# Mutating a minibinder against an Fe2+/Zn2+ uptake regulation protein

The target was an Fe2+/Zn2+ uptake regulation protein from Bacillota, or possibly one domain of it.

Target sequence: MRKEMIIQRLKERGCRITKQRLLLLDIILEEDCCCCKEIYYKASKKDQNIGPATVYRMINTLEEIGAITRRSTFTVNLPPEEEKTAV

Starting binder: SLKRRRNREDQREYIEDQEKIIENFKGFLQKVEERIEEREKNGEQEEQEEQEEQEEQNEEEEDIREIVESSPEKVEEFKKEFQEFKEEFEELKS

Backbone model:
């Protein structure tokens, strides 16, 4: 539901709905990402042709239409975490 | 034997991926900065709008152009976030 509303708002503003942008939207809505680099990391694992500008632009566009609220607090330092080895 | 080795390789892969992301973002920011400088030097007609019949391949270049035209303040905010990301990643590597 929320996804379809966002897609409709994007179409109303003349934005093209591409496969890469749909992929980004799914990641943003489902994975609790908090920053551009994290979204890019996850997206590049699924589509290695996605570039940073596409990610940055998509995030800005979603902000402009009110679909997301961006906080500048990056939370990095997440090695594959606790999965640390050893088991 | 090979089972637990995967965890070490997963960690190495993560670090390599982060380095790649950093390089890609650095290149992206350099292109944005170059275009901003060109725009300021030439006034503003540099952006030209003949962008359109891009053949779906260079969405990245189109997006870079739109970023330059939209808001320099957002670019500066992103540059700060990226710098913080680089610093935290260097701590992760050490």
């Amino acid at each position: 539901m929320r996804k379809e509303m966002i897609i409709q708002r994007l179409k109303e503003r003349g934005c093209r709905i591409t496969k890469q942008r749909l992929l980004l939207l799914d990641i943003i809505l489902e994975e609790d990402c908090c920053c551009c680099k994290e979204i890019y990391y996850k997206a590049s694992k699924k589509d290695q042709n996605i570039g940073p500008a596409t990610v940055y632009r998509m995030i800005n566009t979603l902000e402009e239409i009110g679909a997301i609220t961006r906080r500048s607090t990056f939370t990095v330092n997440l090695p594959p975490e606790e999965e640390k080895t050893a088991v | 034997s090979l089972k637990r080795r995967r965890n070490r390789e997963d960690q190495r892969e993560y670090i390599e991926d982060q380095e790649k992301i950093i390089e890609n973002f650095k290149g992206f920011l350099q292109k944005v900065e170059e275009r901003i400088e060109e725009r300021e030097k030439n006034g503003e007609q540099e952006e030209q709008e003949e962008q359109e019949e891009q053949e779906e391949q260079n969405e990245e270049e189109e997006d870079i152009r739109e970023i330059v035209e939209s808001s320099p303040e957002k670019v500066e905010e992103f540059k700060k976030e990226f710098q913080e990301f680089k610093e935290e990643f260097e701590e992760l590597k050490s």

All structures and changes in binding described here were computed, and none was checked by experiment.

## Trial 1: D63Q

D63Q, in the binder's helix 3, gave a predicted loss. Asp63 had formed a salt bridge with target Arg21, hydrogen-bonded to Thr54 and packed against Ala53, Thr54 and Arg57. The variant could not be placed reliably on the target. Glutamine is longer and uncharged, so this site between arginines probably suited a short acid.

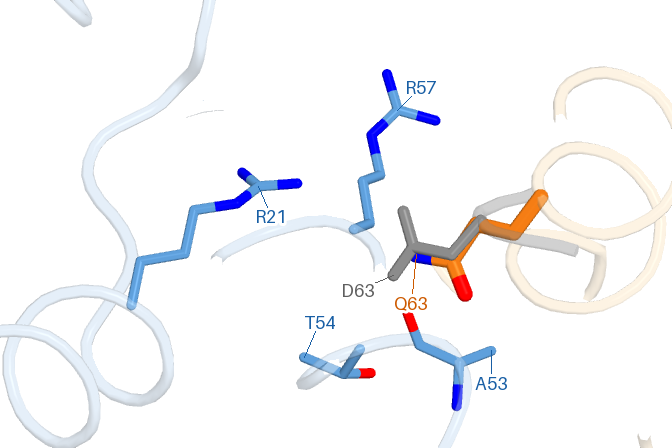
D63Q near target Arg21, Ala53, Thr54 and Arg57, with the old side chain gray, the new one orange and target residues blue. Dashes in these pictures mark polar contacts in a single prediction; a bond that most other predictions lack is treated as absent in the text.

## Trial 2: N7R, N24W and E88L

N7R and N24W in helix 1, with E88L in helix 4, produced a predicted loss and an uncertain binding arrangement. Of the original residues, only Asn24 had a persistent contact, a hydrogen bond to target Tyr40. A bulky tryptophan may have fitted poorly there, but its effect was not tested separately.

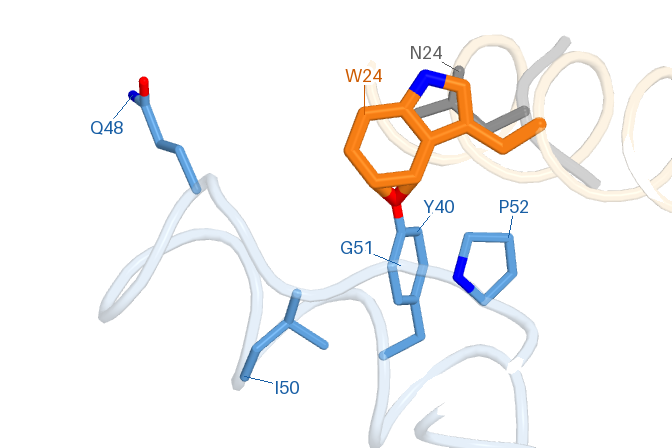
N24W with target Tyr40, Gln48, Ile50, Gly51 and Pro52.

## Trial 3: E59Q

E59Q, in helix 3, left predicted binding about the same. Glu59 had rested against target Thr18, whereas glutamine only grazed Thr18, Gln20, Arg21 and Thr54. This charge appeared dispensable in the starting binder, which remained the working design.

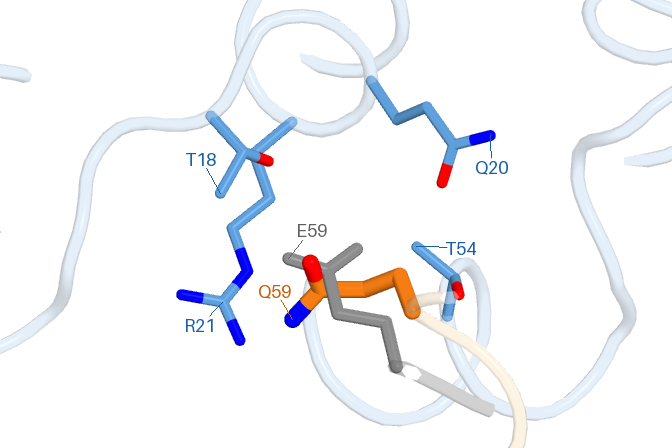
E59Q beside target Thr18, Gln20, Arg21 and Thr54.

## Trial 4: E60I and V75M

Pairing E60I in helix 3 with V75M in helix 4 led to a predicted loss, with no dependable model of the complex. Glu60 had lain against target Gly51, Pro52 and Ala53, hydrogen-bonding to the Ala53 and Thr54 backbone and the Thr54 side chain. Binder Val75 had only brushed target Tyr56. Isoleucine's side chain cannot accept hydrogen bonds, making it the likelier cause.

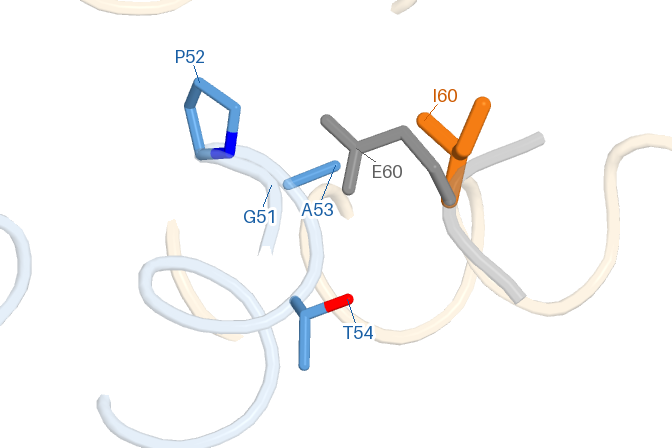
E60I near target Gly51, Pro52, Ala53 and Thr54, with the variant laid onto the earlier design's pose.

## Trial 5: D17M, Q18M and E81A

For D17M and Q18M in helix 1, plus E81A in helix 4, the result was a predicted loss. Asp17 had packed against target Tyr41 and paired with Lys45, Glu81 had paired with target Arg70, and Gln18 had no lasting partner. The variant's placement was uncertain, perhaps because it lacked acids facing the target's positive charges.

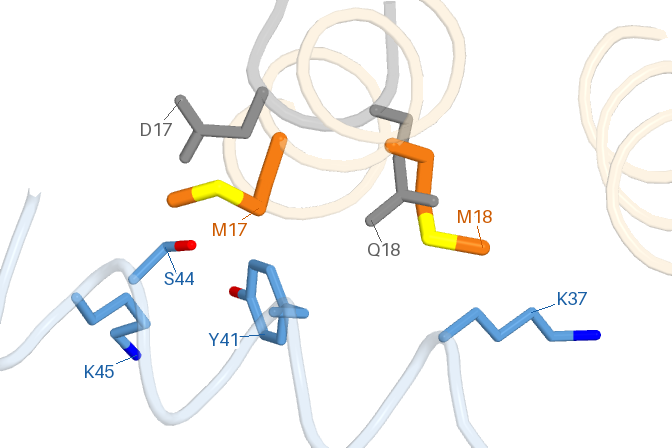
D17M and Q18M with target Lys37, Tyr41, Ser44 and Lys45.

## Trial 6: E60M and K74H

E60M in helix 3 and K74H in helix 4 brought a predicted loss and left the docking unresolved. Methionine removed the carboxylate that had bonded to target Ala53 and Thr54. Lys74 had made a salt bridge with target Glu63 and a backbone hydrogen bond with Tyr56, and the shorter, mostly neutral histidine would be a poor partner for that glutamate. Either mutation could have been responsible.

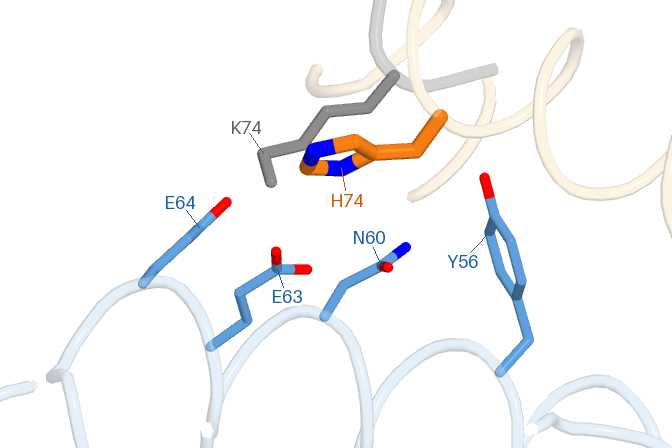
K74H among target Tyr56, Asn60, Glu63 and Glu64.

## Trial 7: N24E

With N24E in helix 1, predicted binding held roughly steady. Glutamate hydrogen-bonded to target Tyr40 as asparagine had, consistent with either side chain accepting a bond from the tyrosine hydroxyl. Binder Glu60 lost its bond to the target's Thr54 backbone at no apparent cost. The mutation was not kept.

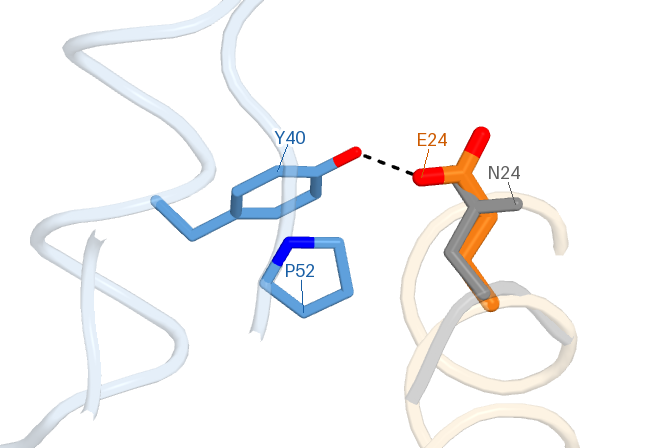
N24E next to target Tyr40 and Pro52.

## Trial 8: F85W

F85W, in helix 4, gave a predicted gain. Phe85 had packed against target Lys37, and tryptophan reached Cys36 as well, its broader ring plausibly covering more nonpolar surface. Elsewhere, binder Asp63 gained a salt bridge and Ile67 a packing contact with target Arg57, while Glu60 lost its bond to the Thr54 backbone. This variant became the working design.

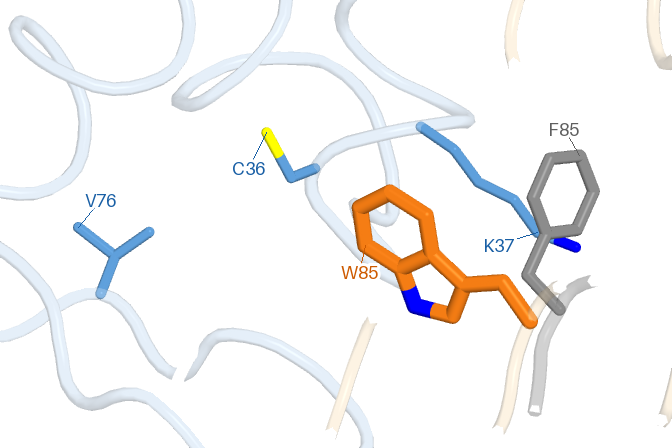
F85W with target Cys36, Lys37 and Val76.

## Trial 9: I21L, F25M and F78Y

Combining I21L and F25M in helix 1 with F78Y in helix 4 yielded a predicted gain. Leu21 preserved isoleucine's packing against target Tyr40 and Tyr41. Met25 kept the contacts with Tyr40 and Pro52 but exchanged Cys36 for Tyr56. Tyr78 also left Cys36, stayed against Tyr56 and used its new hydroxyl to bond to Asn60.

Binder Trp85 now reached target Tyr40 too. The nonpolar side chains may have fitted better around the target's tyrosines, although no single mutation could be credited. All three were carried forward.

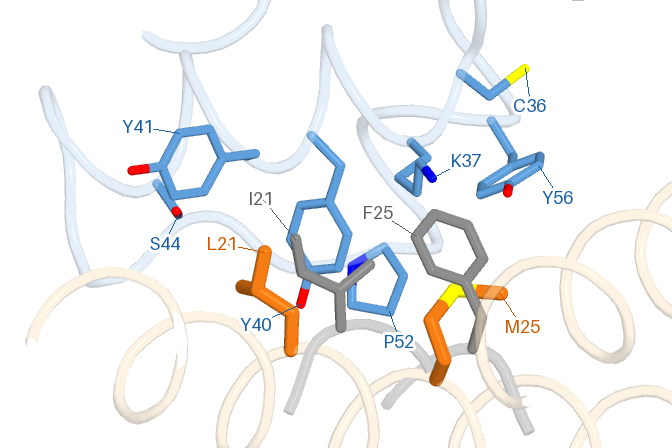
F25M and I21L near target Tyr40, Tyr41, Pro52 and Tyr56.

## Trial 10: F28L, D63E and E77S

F28L, D63E and E77S, in helices 1, 3 and 4 respectively, caused a large predicted loss, and no trustworthy complex emerged. Phe28 had covered target Pro52, Ala53 and Tyr56, Asp63 had bridged Arg21 and Arg57, and Glu77 had paired with Arg70. Leucine offers less surface, glutamate holds its charge farther out, and serine has no charge, so any of them could have contributed.

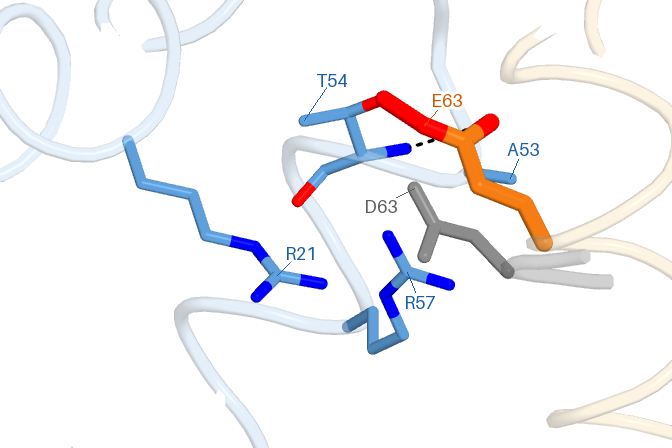
D63E among target Arg21, Ala53, Thr54 and Arg57.

## Trial 11: K20R

K20R, in helix 1, made little predicted difference and was not adopted. Lysine had skimmed target Gln48, and arginine skimmed Ser44 instead. Swapping one long, positive side chain for another seemed to matter little at the interface's edge.

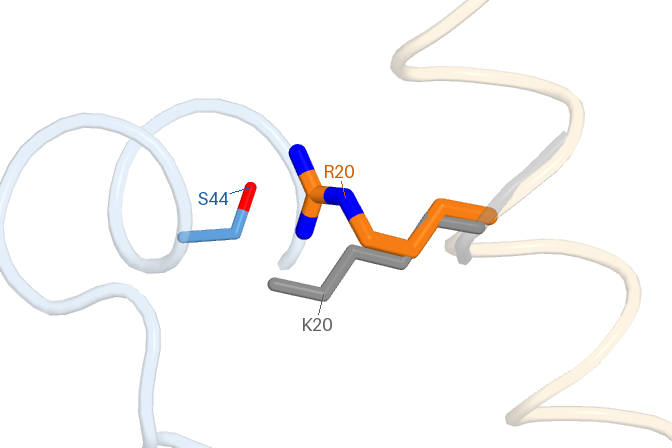
K20R near target Ser44, with the old binder laid onto the new pose.

## Trial 12: E60D and E66L

E60D and E66L, both in helix 3, left the prediction essentially unchanged. Glu60's contacts had by then narrowed to packing against target Ala53, which aspartate maintained. Leu66 gave up glutamate's salt bridge with target Arg57 but still lay against it, suggesting that packing could suffice there. Neither mutation was retained.

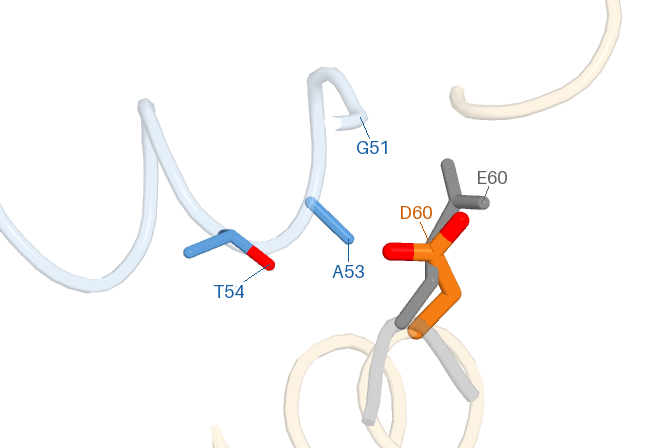
E60D by target Gly51, Ala53 and Thr54, with the old binder laid onto the new pose.

## Trial 13: E77D

Shortening a helix 4 acid with E77D had no clear predicted effect. Glu77's salt bridge with target Arg70 disappeared, and aspartate found no stable replacement. That bridge seemed expendable, perhaps because binder Glu81 also paired with the arginine. The working design kept Glu77.

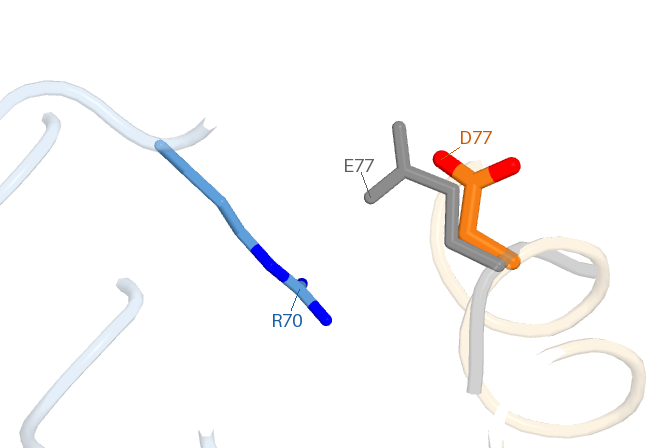
E77D and target Arg70.

## Trial 14: L21W, E77R and E81A

L21W in helix 1, with E77R and E81A in helix 4, resulted in a large predicted loss without a credible bound model. Leu21 had nestled against target Tyr40 and Tyr41, where tryptophan may have been too big. The other mutations removed both acids paired with target Arg70 and put a potentially repulsive positive charge nearby. These explanations could not be separated.

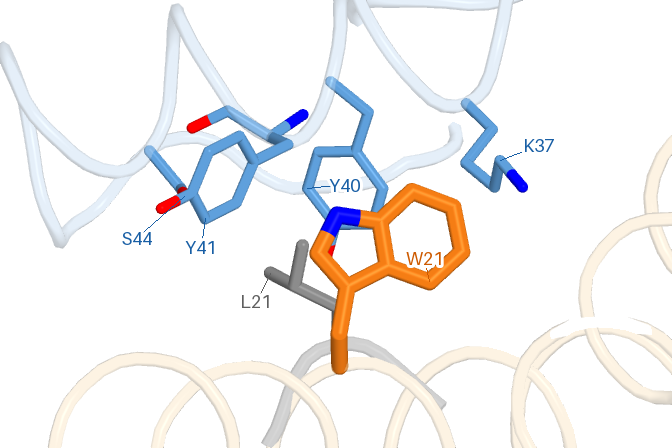
L21W near target Lys37, Tyr40, Tyr41 and Ser44, with the variant laid onto the earlier design's pose.

## Trial 15: N24R and F28V

Together, N24R and F28V in helix 1 gave a large predicted loss. Arg24 stayed against target Pro52 but traded asparagine's hydrogen bond to Tyr40 for one to the Ile50 backbone. The small Val28 reached only Pro52, giving up Ala53 and Tyr56. Binder Met25 also lost target Tyr40 and Tyr56. Thinner packing around these rings probably outweighed new contacts made by binder Glu60 and Ile67.

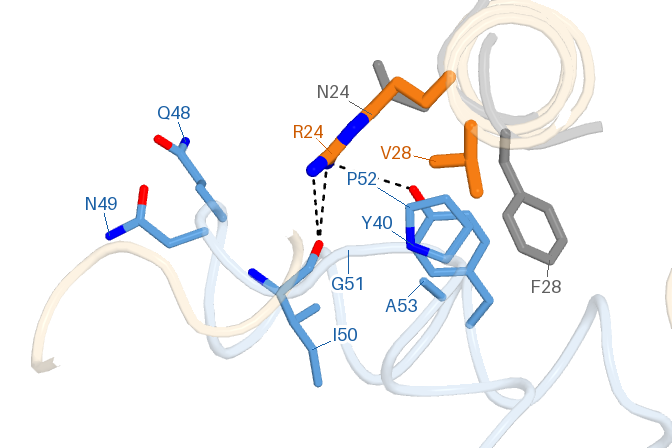
N24R and F28V with target Tyr40, Ile50, Pro52 and Ala53.

## Trial 16: E66Y and S71E

A helix 3 mutation, E66Y, and one in the following loop, S71E, produced a predicted gain. Tyr66 gave up the salt bridge with target Arg57 but kept the packing, and aromatic rings are well suited to lying against arginine. Ser71 had scarcely reached target Asn60 and Glu64. Glu71 hydrogen-bonded to Asn60, though it approached Glu64's like charge.

Binder Glu59 also gained packing and a hydrogen bond with target Thr18, while Phe28 slipped off Tyr56. The benefit may therefore have come partly from a shifted fit. Both mutations joined the working design.

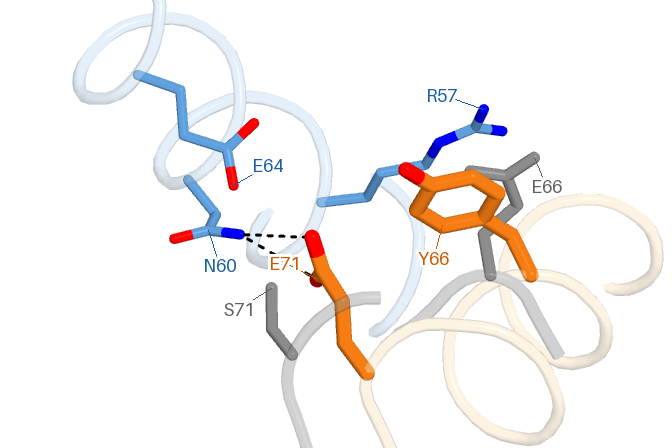
S71E and E66Y near target Arg57, Asn60 and Glu64.

## Trial 17: E59W and E71A

E59W in helix 3 and E71A in the loop came out as a predicted loss. Glu59 now had a hydrogen bond to target Thr18, a salt bridge with Arg21 and packing against both and Thr54, whereas tryptophan merely grazed Thr54. Ala71 could not maintain the bond to target Asn60, and binder Glu62 lost its bridge to Arg21. These polar contacts probably mattered, though the earlier tolerance of E59Q cautioned against blaming position 59's charge alone.

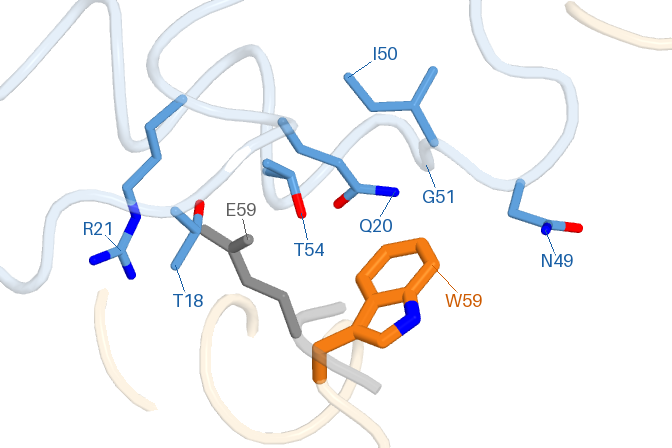
E59W near target Thr18, Gln20, Arg21 and Thr54.

## Trial 18: E60F and D63R

The helix 3 pair E60F and D63R led to a large predicted loss, with no reliable placement on the target. Glu60 had again been hydrogen-bonding to target Ala53 and Thr54, which a phenyl ring cannot replicate. Arginine replaced Asp63's negative charge with a positive one beside target Arg21 and Arg57. Crowding and repulsion were both plausible causes.

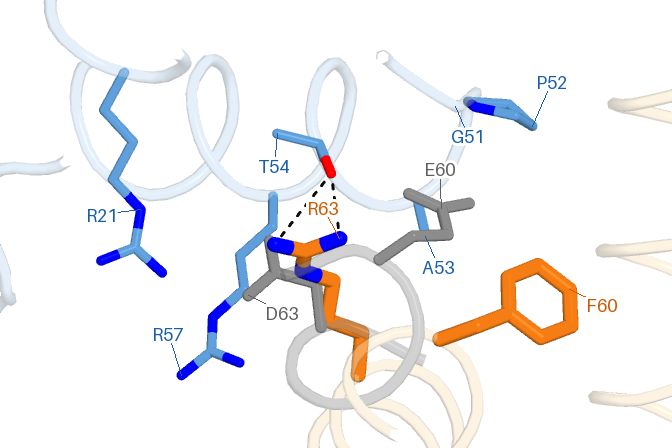
D63R and E60F among target Arg21, Pro52, Ala53, Thr54 and Arg57.

## Trial 19: G27T, Q30R and S70R

G27T and Q30R in helix 1, with S70R in helix 3, delivered a predicted gain and were kept. None of these positions touched the target consistently before or after, although binder Phe28 regained its packing against target Tyr56. Replacing a flexible glycine might have steadied helix 1, but direct contacts did not explain the result.

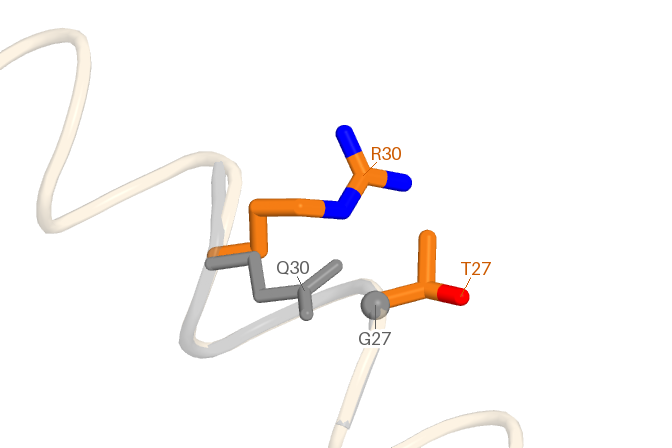
G27T and Q30R, with no target residue close enough to be drawn.

## The final design

The best design overall carried I21L, F25M, G27T, Q30R, E66Y, S70R, S71E, F78Y and F85W. It showed a large predicted gain over the starting binder, and its interface was modelled with confidence.

Final binder: SLKRRRNREDQREYIEDQEKLIENMKTFLRKVEERIEEREKNGEQEEQEEQEEQEEQNEEEEDIRYIVEREPEKVEEYKKEFQEWKEEFEELKS

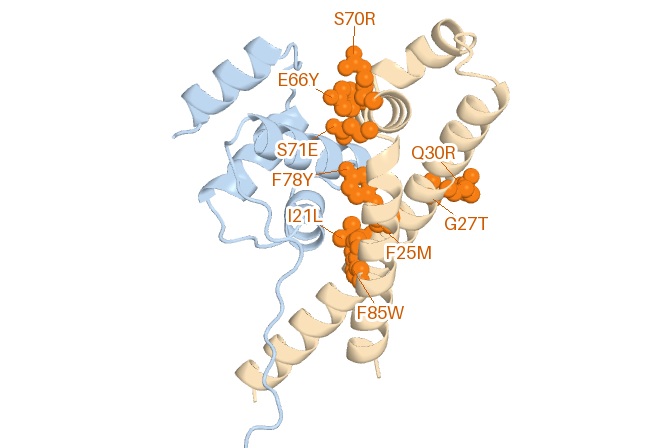
The whole final complex, with the target pale blue, the binder pale orange and side chains that differ from the start as orange spheres.

## What the predictions favored

The predictions favored acids on helix 3, facing the target's Arg21, Thr54 and Arg57. Binder Asp63 had the clearest support, since replacing it with glutamine alone brought a predicted loss. Position 60 tolerated aspartate as well as glutamate, while every combination placing a nonpolar residue there fared worse. Glu59 and Glu62 added salt bridges, but position 66 did not need a charge and accommodated tyrosine against Arg57.

Nonpolar packing was favored across target Lys37, Tyr40, Tyr41, Pro52, Ala53 and Tyr56, supplied by binder Leu21, Met25, Phe28, Tyr78 and Trp85. Only the tryptophan's predicted benefit was isolated. Around this patch, the models favored hydrogen-bond acceptors at binder positions 24 and 71, and acids at 17 and 81 facing target Lys45 and Arg70.

The changes to avoid, on these predictions, were neutralizing or reversing Asp63's charge, making position 60 nonpolar, shrinking Phe28, putting tryptophan at 21, 24 or 59, and removing both acids beside target Arg70. Apart from D63Q, these warnings came from combined mutations and remain tentative.